Changes to a minibinder against a carrier domain-containing protein

The target was a carrier domain-containing protein from Pseudomonadota.

Target sequence: MDIPKELSSLLNEVLSLGGRASGFVAETPLLGSIPELDSMAVVTLITAMEERFGIVVDDDDIDGETFATFGSLAAFVQDKLGA

Starting binder sequence: MLTPAERTEIRKLQRAIRLFGMIVRQGIALGLSDRTIGFYYYQHYKAKRDFRKYLARVKRRLGL

A model of the two together, with the target as the first chain:
């Protein structure tokens, strides 16, 4: 599984970005920089990540860094999968 | 009394409030920019407002 590629695909789907997430790199800022990623979108994205990657995300797993950049989100998913 | 759809929406709104409350506190502690913290604070406020609005709608449907 190519985590960055799958995550880009998921972001495009959940946030209706029209393909924009395909160009995201590790440093691409997310929360606070992408207007489509608001509080409800974050919750929706968490649910979609659980389904797509087969992971369980507890609220206590999330911190202020998790959604900061594409790289931090990808690393979070990789951590949950690789544990 | 609540429909399954209403229960799901209430849970999502409650989760948004919880997550963004936590993110604001962590962002302040981590020294993130004022602009970033302001965005998180606004999103937390909006989640709380949306929840109150949604509950009012559900109560109206239930006759409460």
């Amino acid at each position: 599984m190519d985590i960055p590629k799958e995550l880009s695909s998921l972001l495009n789907e959940v946030l209706s970005l029209g393909g924009r997430a395909s160009g995201f790199v590790a440093e691409t800022p997310l929360l606070g920089s992408i207007p489509e990623l608001d509080s409800m979108a974050v919750v929706t994205l968490i649910t979609a990540m659980e389904e797509r990657f087969g992971i369980v995300v507890d609220d206590d797993d999330i911190d202020g860094e998790t959604f900061a950049t594409f790289g931090s989100l990808a690393a979070f998913v990789q951590d949950k999968l690789g544990a | 009394m609540l429909t399954p759809a209403e229960r799901t929406e209430i849970r999502k709104l409650q989760r948004a409030i919880r997550l963004f409350g936590m993110i604001v506190r962590q962002g302040i502690a981590l020294g993130l920019s004022d602009r970033t913290i302001g965005f998180y604070y606004y999103q937390h406020y909006k989640a709380k407002r949306d929840f109150r609005k949604y509950l009012a709608r559900v109560k109206r449907r239930l006759g409460l």

All structures and binding outcomes described here were computed, and none was measured in an experiment.

The first mutant, Q to A at binder position 43, came out behind in the prediction against the template, meaning the best design so far and initially the starting binder. Q43, on the second helix, had rested against the target's D38 and hydrogen-bonded to the backbone of its S39. An alanine side chain cannot make that bond, which may be why the mutant could not be placed reliably on the target.

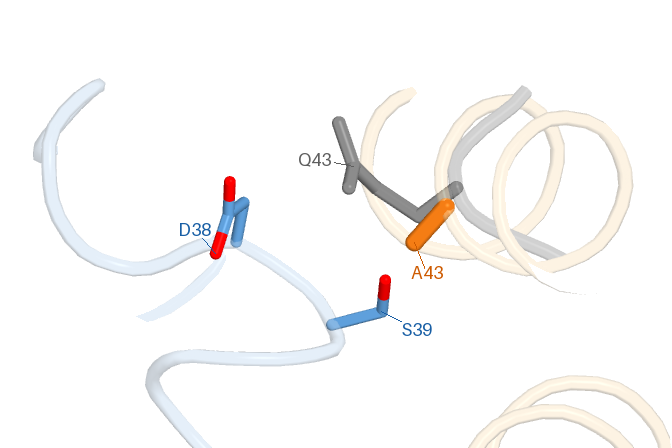
Q to A at position 43, overlaid on the template's pose, with the old side chain in gray, the new one in orange and target residues D38 and S39 in blue. Here and below, any dashes link polar atoms that lie close in one sampled model; only those that persist from model to model count as bonds in the text.

Changing K to Y at position 46 was predicted to be deleterious. K46, one turn further along that helix, had formed a salt bridge with the target's D38. Tyrosine has no positive charge to offer the carboxylate, a plausible reason why the modelled complex became uncertain.

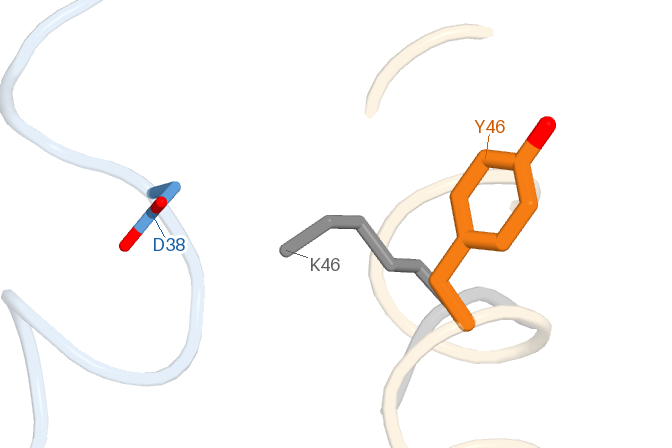
K to Y at position 46, beside target residue D38.

Q to D at position 26, on the first helix, was predicted to diminish binding. The glutamine had lain against the target's D63, whereas the mutant had no dependable binding geometry. An acid so near another acid was probably unfavorable, and the shorter reach may also have mattered.

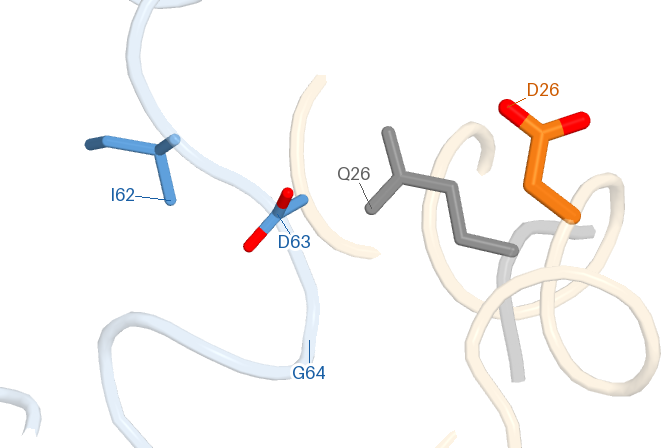
Q to D at position 26, with target residues I62, D63 and G64.

The mutant with L to F at position 13 came out far ahead in the prediction and became the template. At this first-helix site, both side chains leaned on the target's M40. With the partner unchanged, the likely gain was a better fit, since an aromatic ring offers methionine a broad face and interacts favorably with its sulfur.

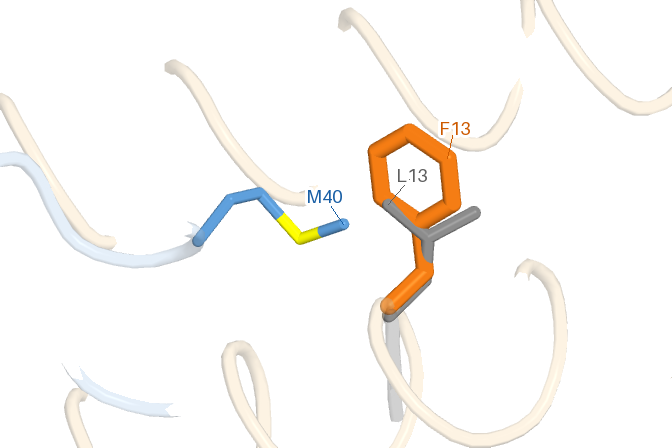
L to F at position 13, next to target residue M40.

M to K at position 22 was predicted to be neutral and was not kept. The methionine, on the first helix, had only grazed the target's D59, D60 and I62, while the lysine hydrogen-bonded to the backbone of D59 and I62. The binder's I23 and L30 also picked up contacts with the target's G64 and E65, respectively. The cost of stripping water from a charged amine may have offset these additions.

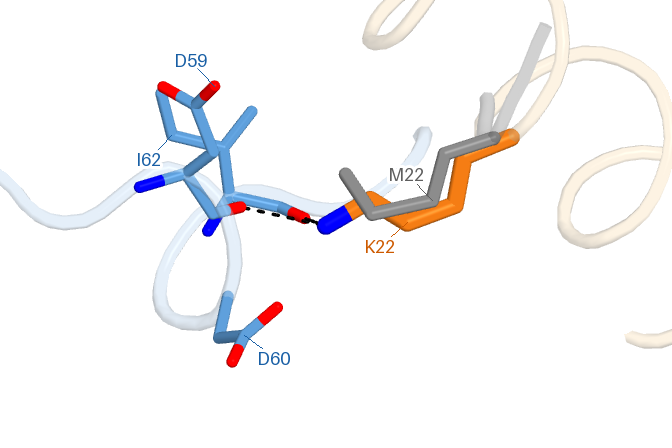
M to K at position 22, with target residues D59, D60 and I62.

With Q to H at position 26, predicted binding diminished sharply. The template's glutamine had touched the target's D63, but the mutant could not be positioned with any certainty. Histidine is not an acid, so charge repulsion alone could not account for both changes at this site. Both it and aspartate may have lacked glutamine's flexible reach.

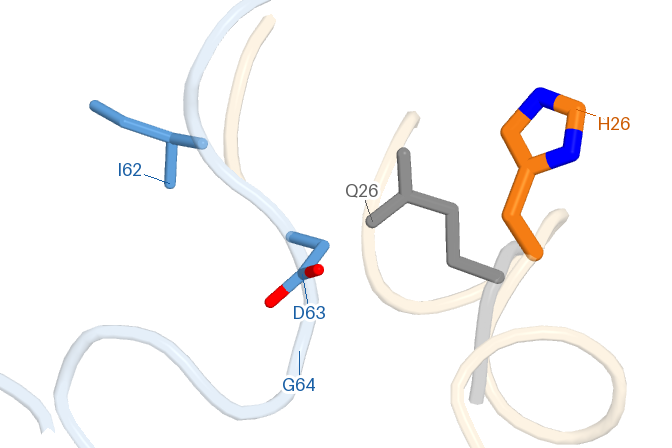
Q to H at position 26, overlaid on the template's pose, with target residues I62, D63 and G64.

The next mutant combined F to V at position 13 with R to H at position 18, and it fell far behind in the prediction. F13 had covered the target's M40, and R18, on the same helix, had formed a salt bridge with the target's D59. No trustworthy arrangement of the complex emerged. Valine is much smaller than phenylalanine and histidine is mostly uncharged, so either change could have contributed.

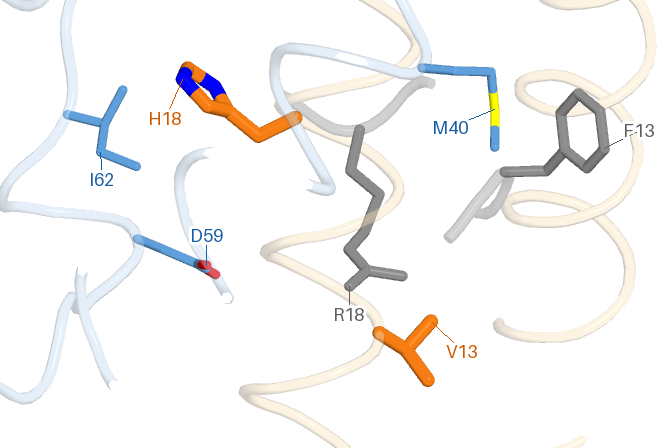
F to V at position 13 and R to H at position 18, with target residues M40, D59 and I62.

F to K at position 20 was predicted to be strongly deleterious. From the middle of the first helix, the ring had nestled against the target's L31, S39 and V42. The lysine lay instead along the target's S39, M40 and V43, and the binder shifted. Its K12 and F13 lost hold of the target's M40, while new contacts appeared, including a salt bridge from its R15 to the target's E50. A largely nonpolar patch apparently could not hold a charged side chain in the ring's place.

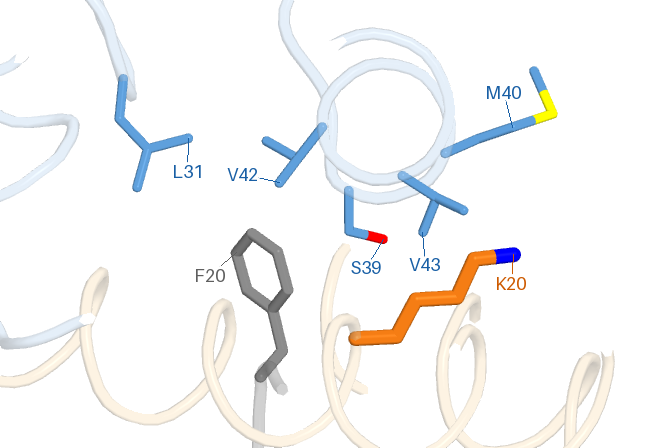
F to K at position 20, among target residues L31, S39, M40, V42 and V43.

Changing K to R at position 12 left the prediction about level, and the template kept its lysine. Both residues stretched from the first helix across the target's M40 and V43, and arginine added a hydrogen bond to the target's T44. The nonpolar stem they share probably mattered more than the tip.

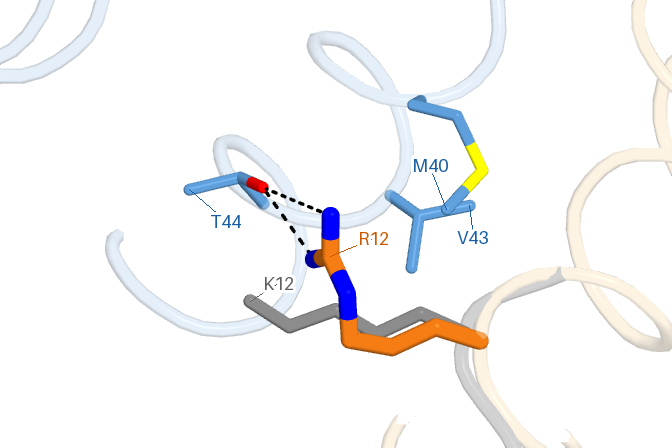
K to R at position 12, with target residues M40, V43 and T44.

R to V at position 18 came out behind in the prediction. The arginine's salt bridge to the target's D59 gave way to a glancing contact. This suggested that a long, positive side chain was useful opposite this acidic stretch of the target.

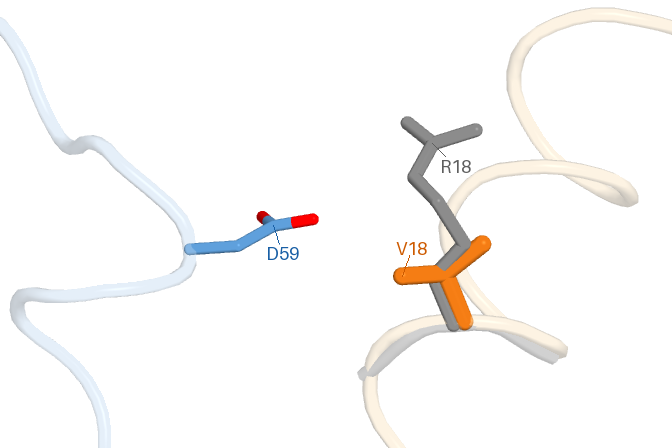
R to V at position 18, opposite target residue D59.

Together, K to R at position 12 and F to V at position 20 were predicted to diminish binding greatly. R12 again bonded to the target's T44, while V20 reached only the target's S39, giving up L31 and V42. The binder's second helix also suffered, as F39 left the target's L31, and Y40 and Q43 lost their hydrogen bonds to the target backbone. Since the arginine alone had been neutral, the undersized valine was the likely cause.

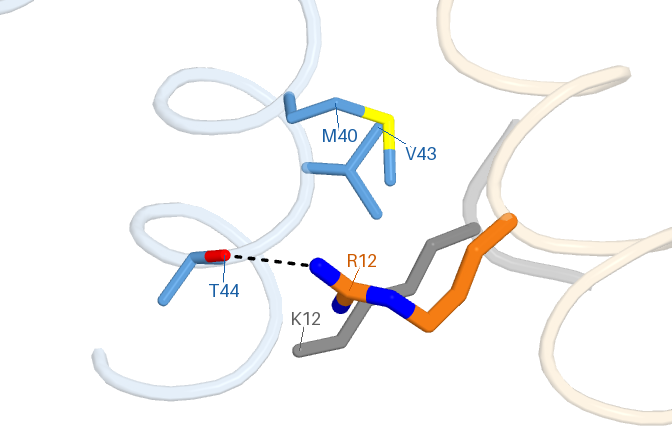
K to R at position 12 in the double mutant, with target residues M40, V43 and T44.

F to Y at position 13 was neutral in the prediction, so phenylalanine stayed. Tyrosine also sat against the target's M40, consistent with the ring being the useful feature and the hydroxyl adding little.

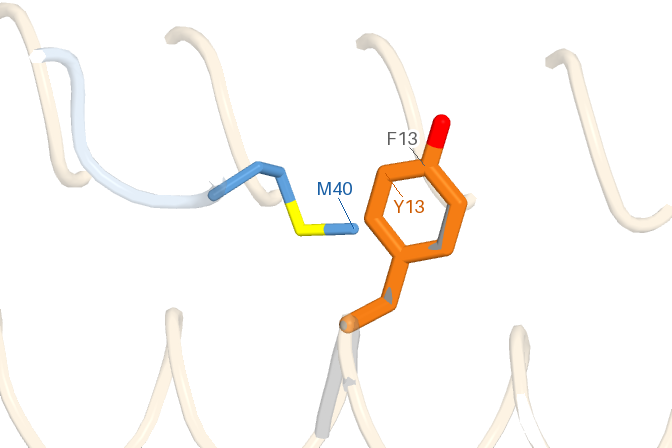
F to Y at position 13, beside target residue M40.

The mutant carrying Y to W at position 40 came out far behind in the prediction. This second-helix tyrosine had touched the target's L31 and G64 and hydrogen-bonded to the G64 backbone. Tryptophan retained contact with G64 but lost both the bond and L31. The site seemed to need tyrosine's particular shape and hydroxyl more than aromatic bulk.

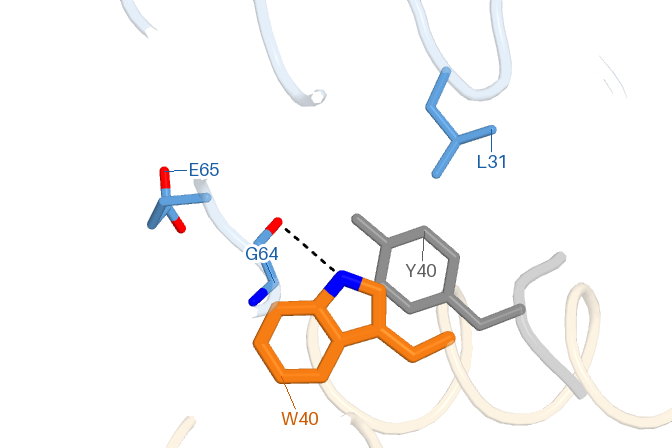
Y to W at position 40, with target residues L31, G64 and E65.

Pairing K to R at position 12 with Q to R at position 26 was predicted to be neutral, and neither was carried forward. R12 behaved as before. R26 kept the contact with the target's D63, added its D60 and hydrogen-bonded to the backbone of D60 and I62, while the binder's L32 met the target's E65. Position 26 thus appeared to tolerate a long, flexible hydrogen-bond donor, though the extra contacts brought no clear advantage.

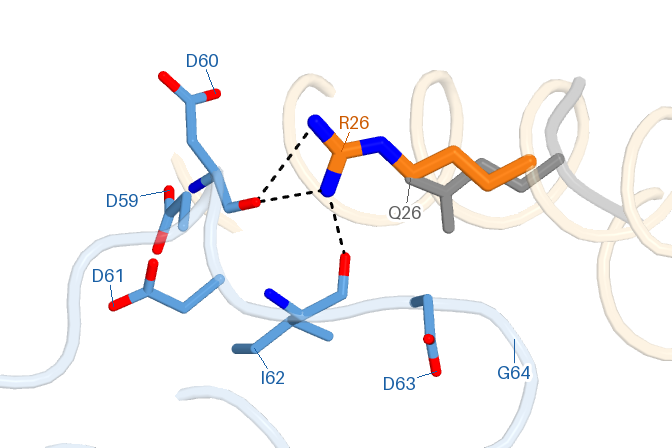
Q to R at position 26, with target residues D59 through G64.

E to M at position 9, made with F to V at position 20, was predicted to be highly deleterious. Position 9, on the first helix, only brushed the target's M40 with either residue. V20 again held only the target's S39, and despite some new contacts elsewhere, the binder's F39 came away from the target's L31 and G32. The valine was again the main suspect, although the methionine was never tested alone.

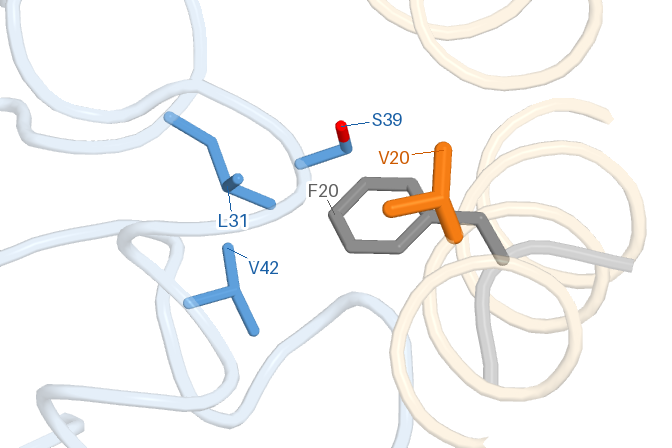
F to V at position 20, with target residues L31, S39 and V42.

Q to E at position 43 was predicted to diminish binding. Glutamate preserved the contact with the target's D38 and the hydrogen bond to its S39 backbone, but the salt bridge from the binder's K46 to D38 disappeared. The added negative charge may have repelled D38 or competed for the lysine.

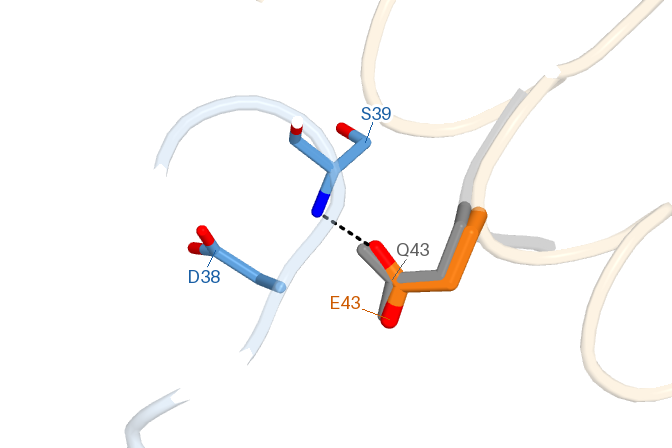
Q to E at position 43, near target residues D38 and S39.

A mutant with I to V at position 23 and F to P at position 39 fell far behind in the prediction. On the first helix, V23 settled against the target's I62 and D63, which isoleucine had only skimmed, and P39 kept phenylalanine's contacts with the target's L31 and G32. However, the binder's F20 parted from the target's L31, and its R15 no longer lay against the target's D59. Proline may have distorted the second helix, but the two changes were not separated.

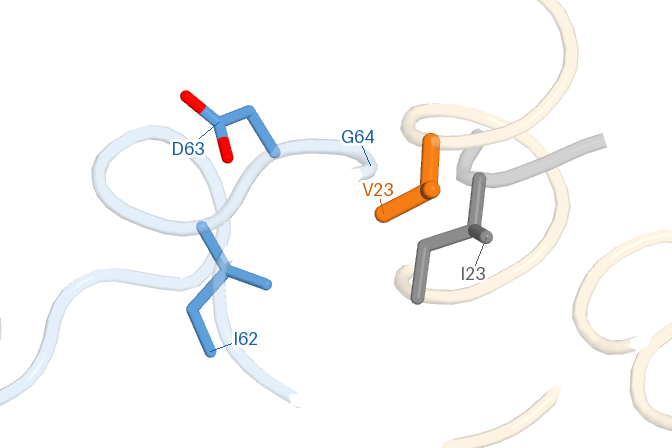
I to V at position 23, with target residues I62, D63 and G64.

The combination of L to K at position 30 and F to I at position 39 was predicted to be beneficial, and both entered the template. Neither residue at position 30, near the end of the first helix, made a persistent contact with the target. I39 met the target's L31 and G32 just as phenylalanine had. The contacts therefore did not explain the gain, and neither change could be credited alone.

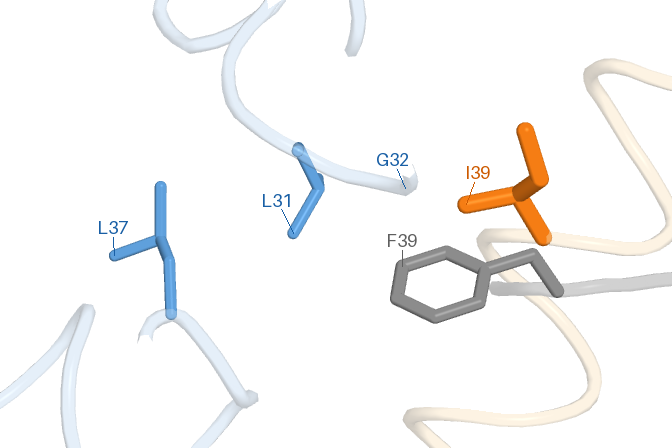
F to I at position 39, with target residues L31, G32 and L37.

I to W at position 23 was predicted to boost binding and was kept. Isoleucine had scarcely reached the target's I62, D63 and G64, whereas tryptophan pressed against them and the target's F67, presumably filling spare room. Salt bridges formed from the binder's R18 and K30 to the target's D59 and E65, respectively, and the binder's L32 also met E65. In exchange, the binder's Q26 left the target's D63, and its Y40 lost the bond to the target's G64 backbone.

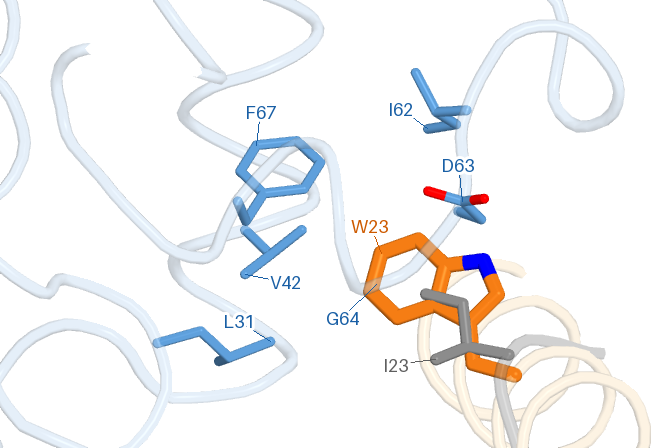
I to W at position 23, among target residues L31, V42, I62, D63, G64 and F67.

The best design overall carried F13, W23, K30 and I39. It came out far ahead of the starting binder in the prediction, with a confidently modelled interface.

Final binder sequence: MLTPAERTEIRKFQRAIRLFGMWVRQGIAKGLSDRTIGIYYYQHYKAKRDFRKYLARVKRRLGL

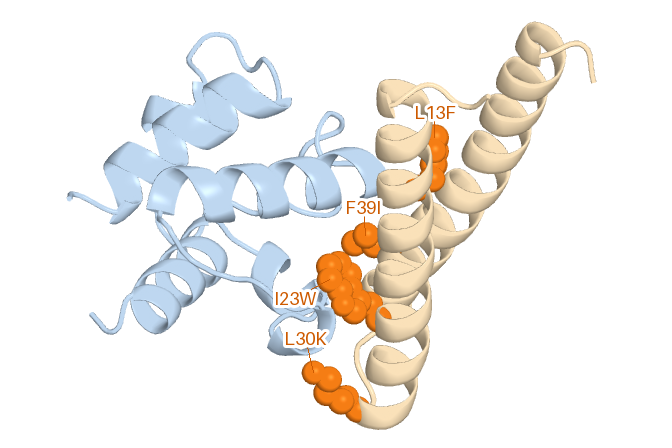
The whole final complex, with the target in pale blue, the binder in pale orange and the side chains that differ from the start as orange spheres.

For this target, the predictions favored aromatic side chains along the binder's first helix: phenylalanine or tyrosine at position 13 over the target's M40, phenylalanine at 20 against its L31, S39 and V42, and tryptophan at 23 reaching its I62 and F67. On the second helix, they favored isoleucine or phenylalanine at 39 beside the target's L31 and G32, tyrosine at 40, which in the best design bonded to the target's E65 backbone, and glutamine at 43 for its S39 backbone.

Around that core, they favored positive side chains facing the target's acids, with the binder's R18 opposite D59 and its K46 opposite D38. The best design also paired its R15 with the target's D59 and its K30 with the target's D63 and E65, though neither position was tested alone. Lysine or arginine served at position 12, and glutamine or arginine at 26, but extra hydrogen bonds did not by themselves improve predicted binding. The predictions argued against a small or charged residue at 20, valine at 18, aspartate or histidine at 26, tryptophan at 40, alanine or glutamate at 43, tyrosine at 46 and, less certainly, proline within the second helix.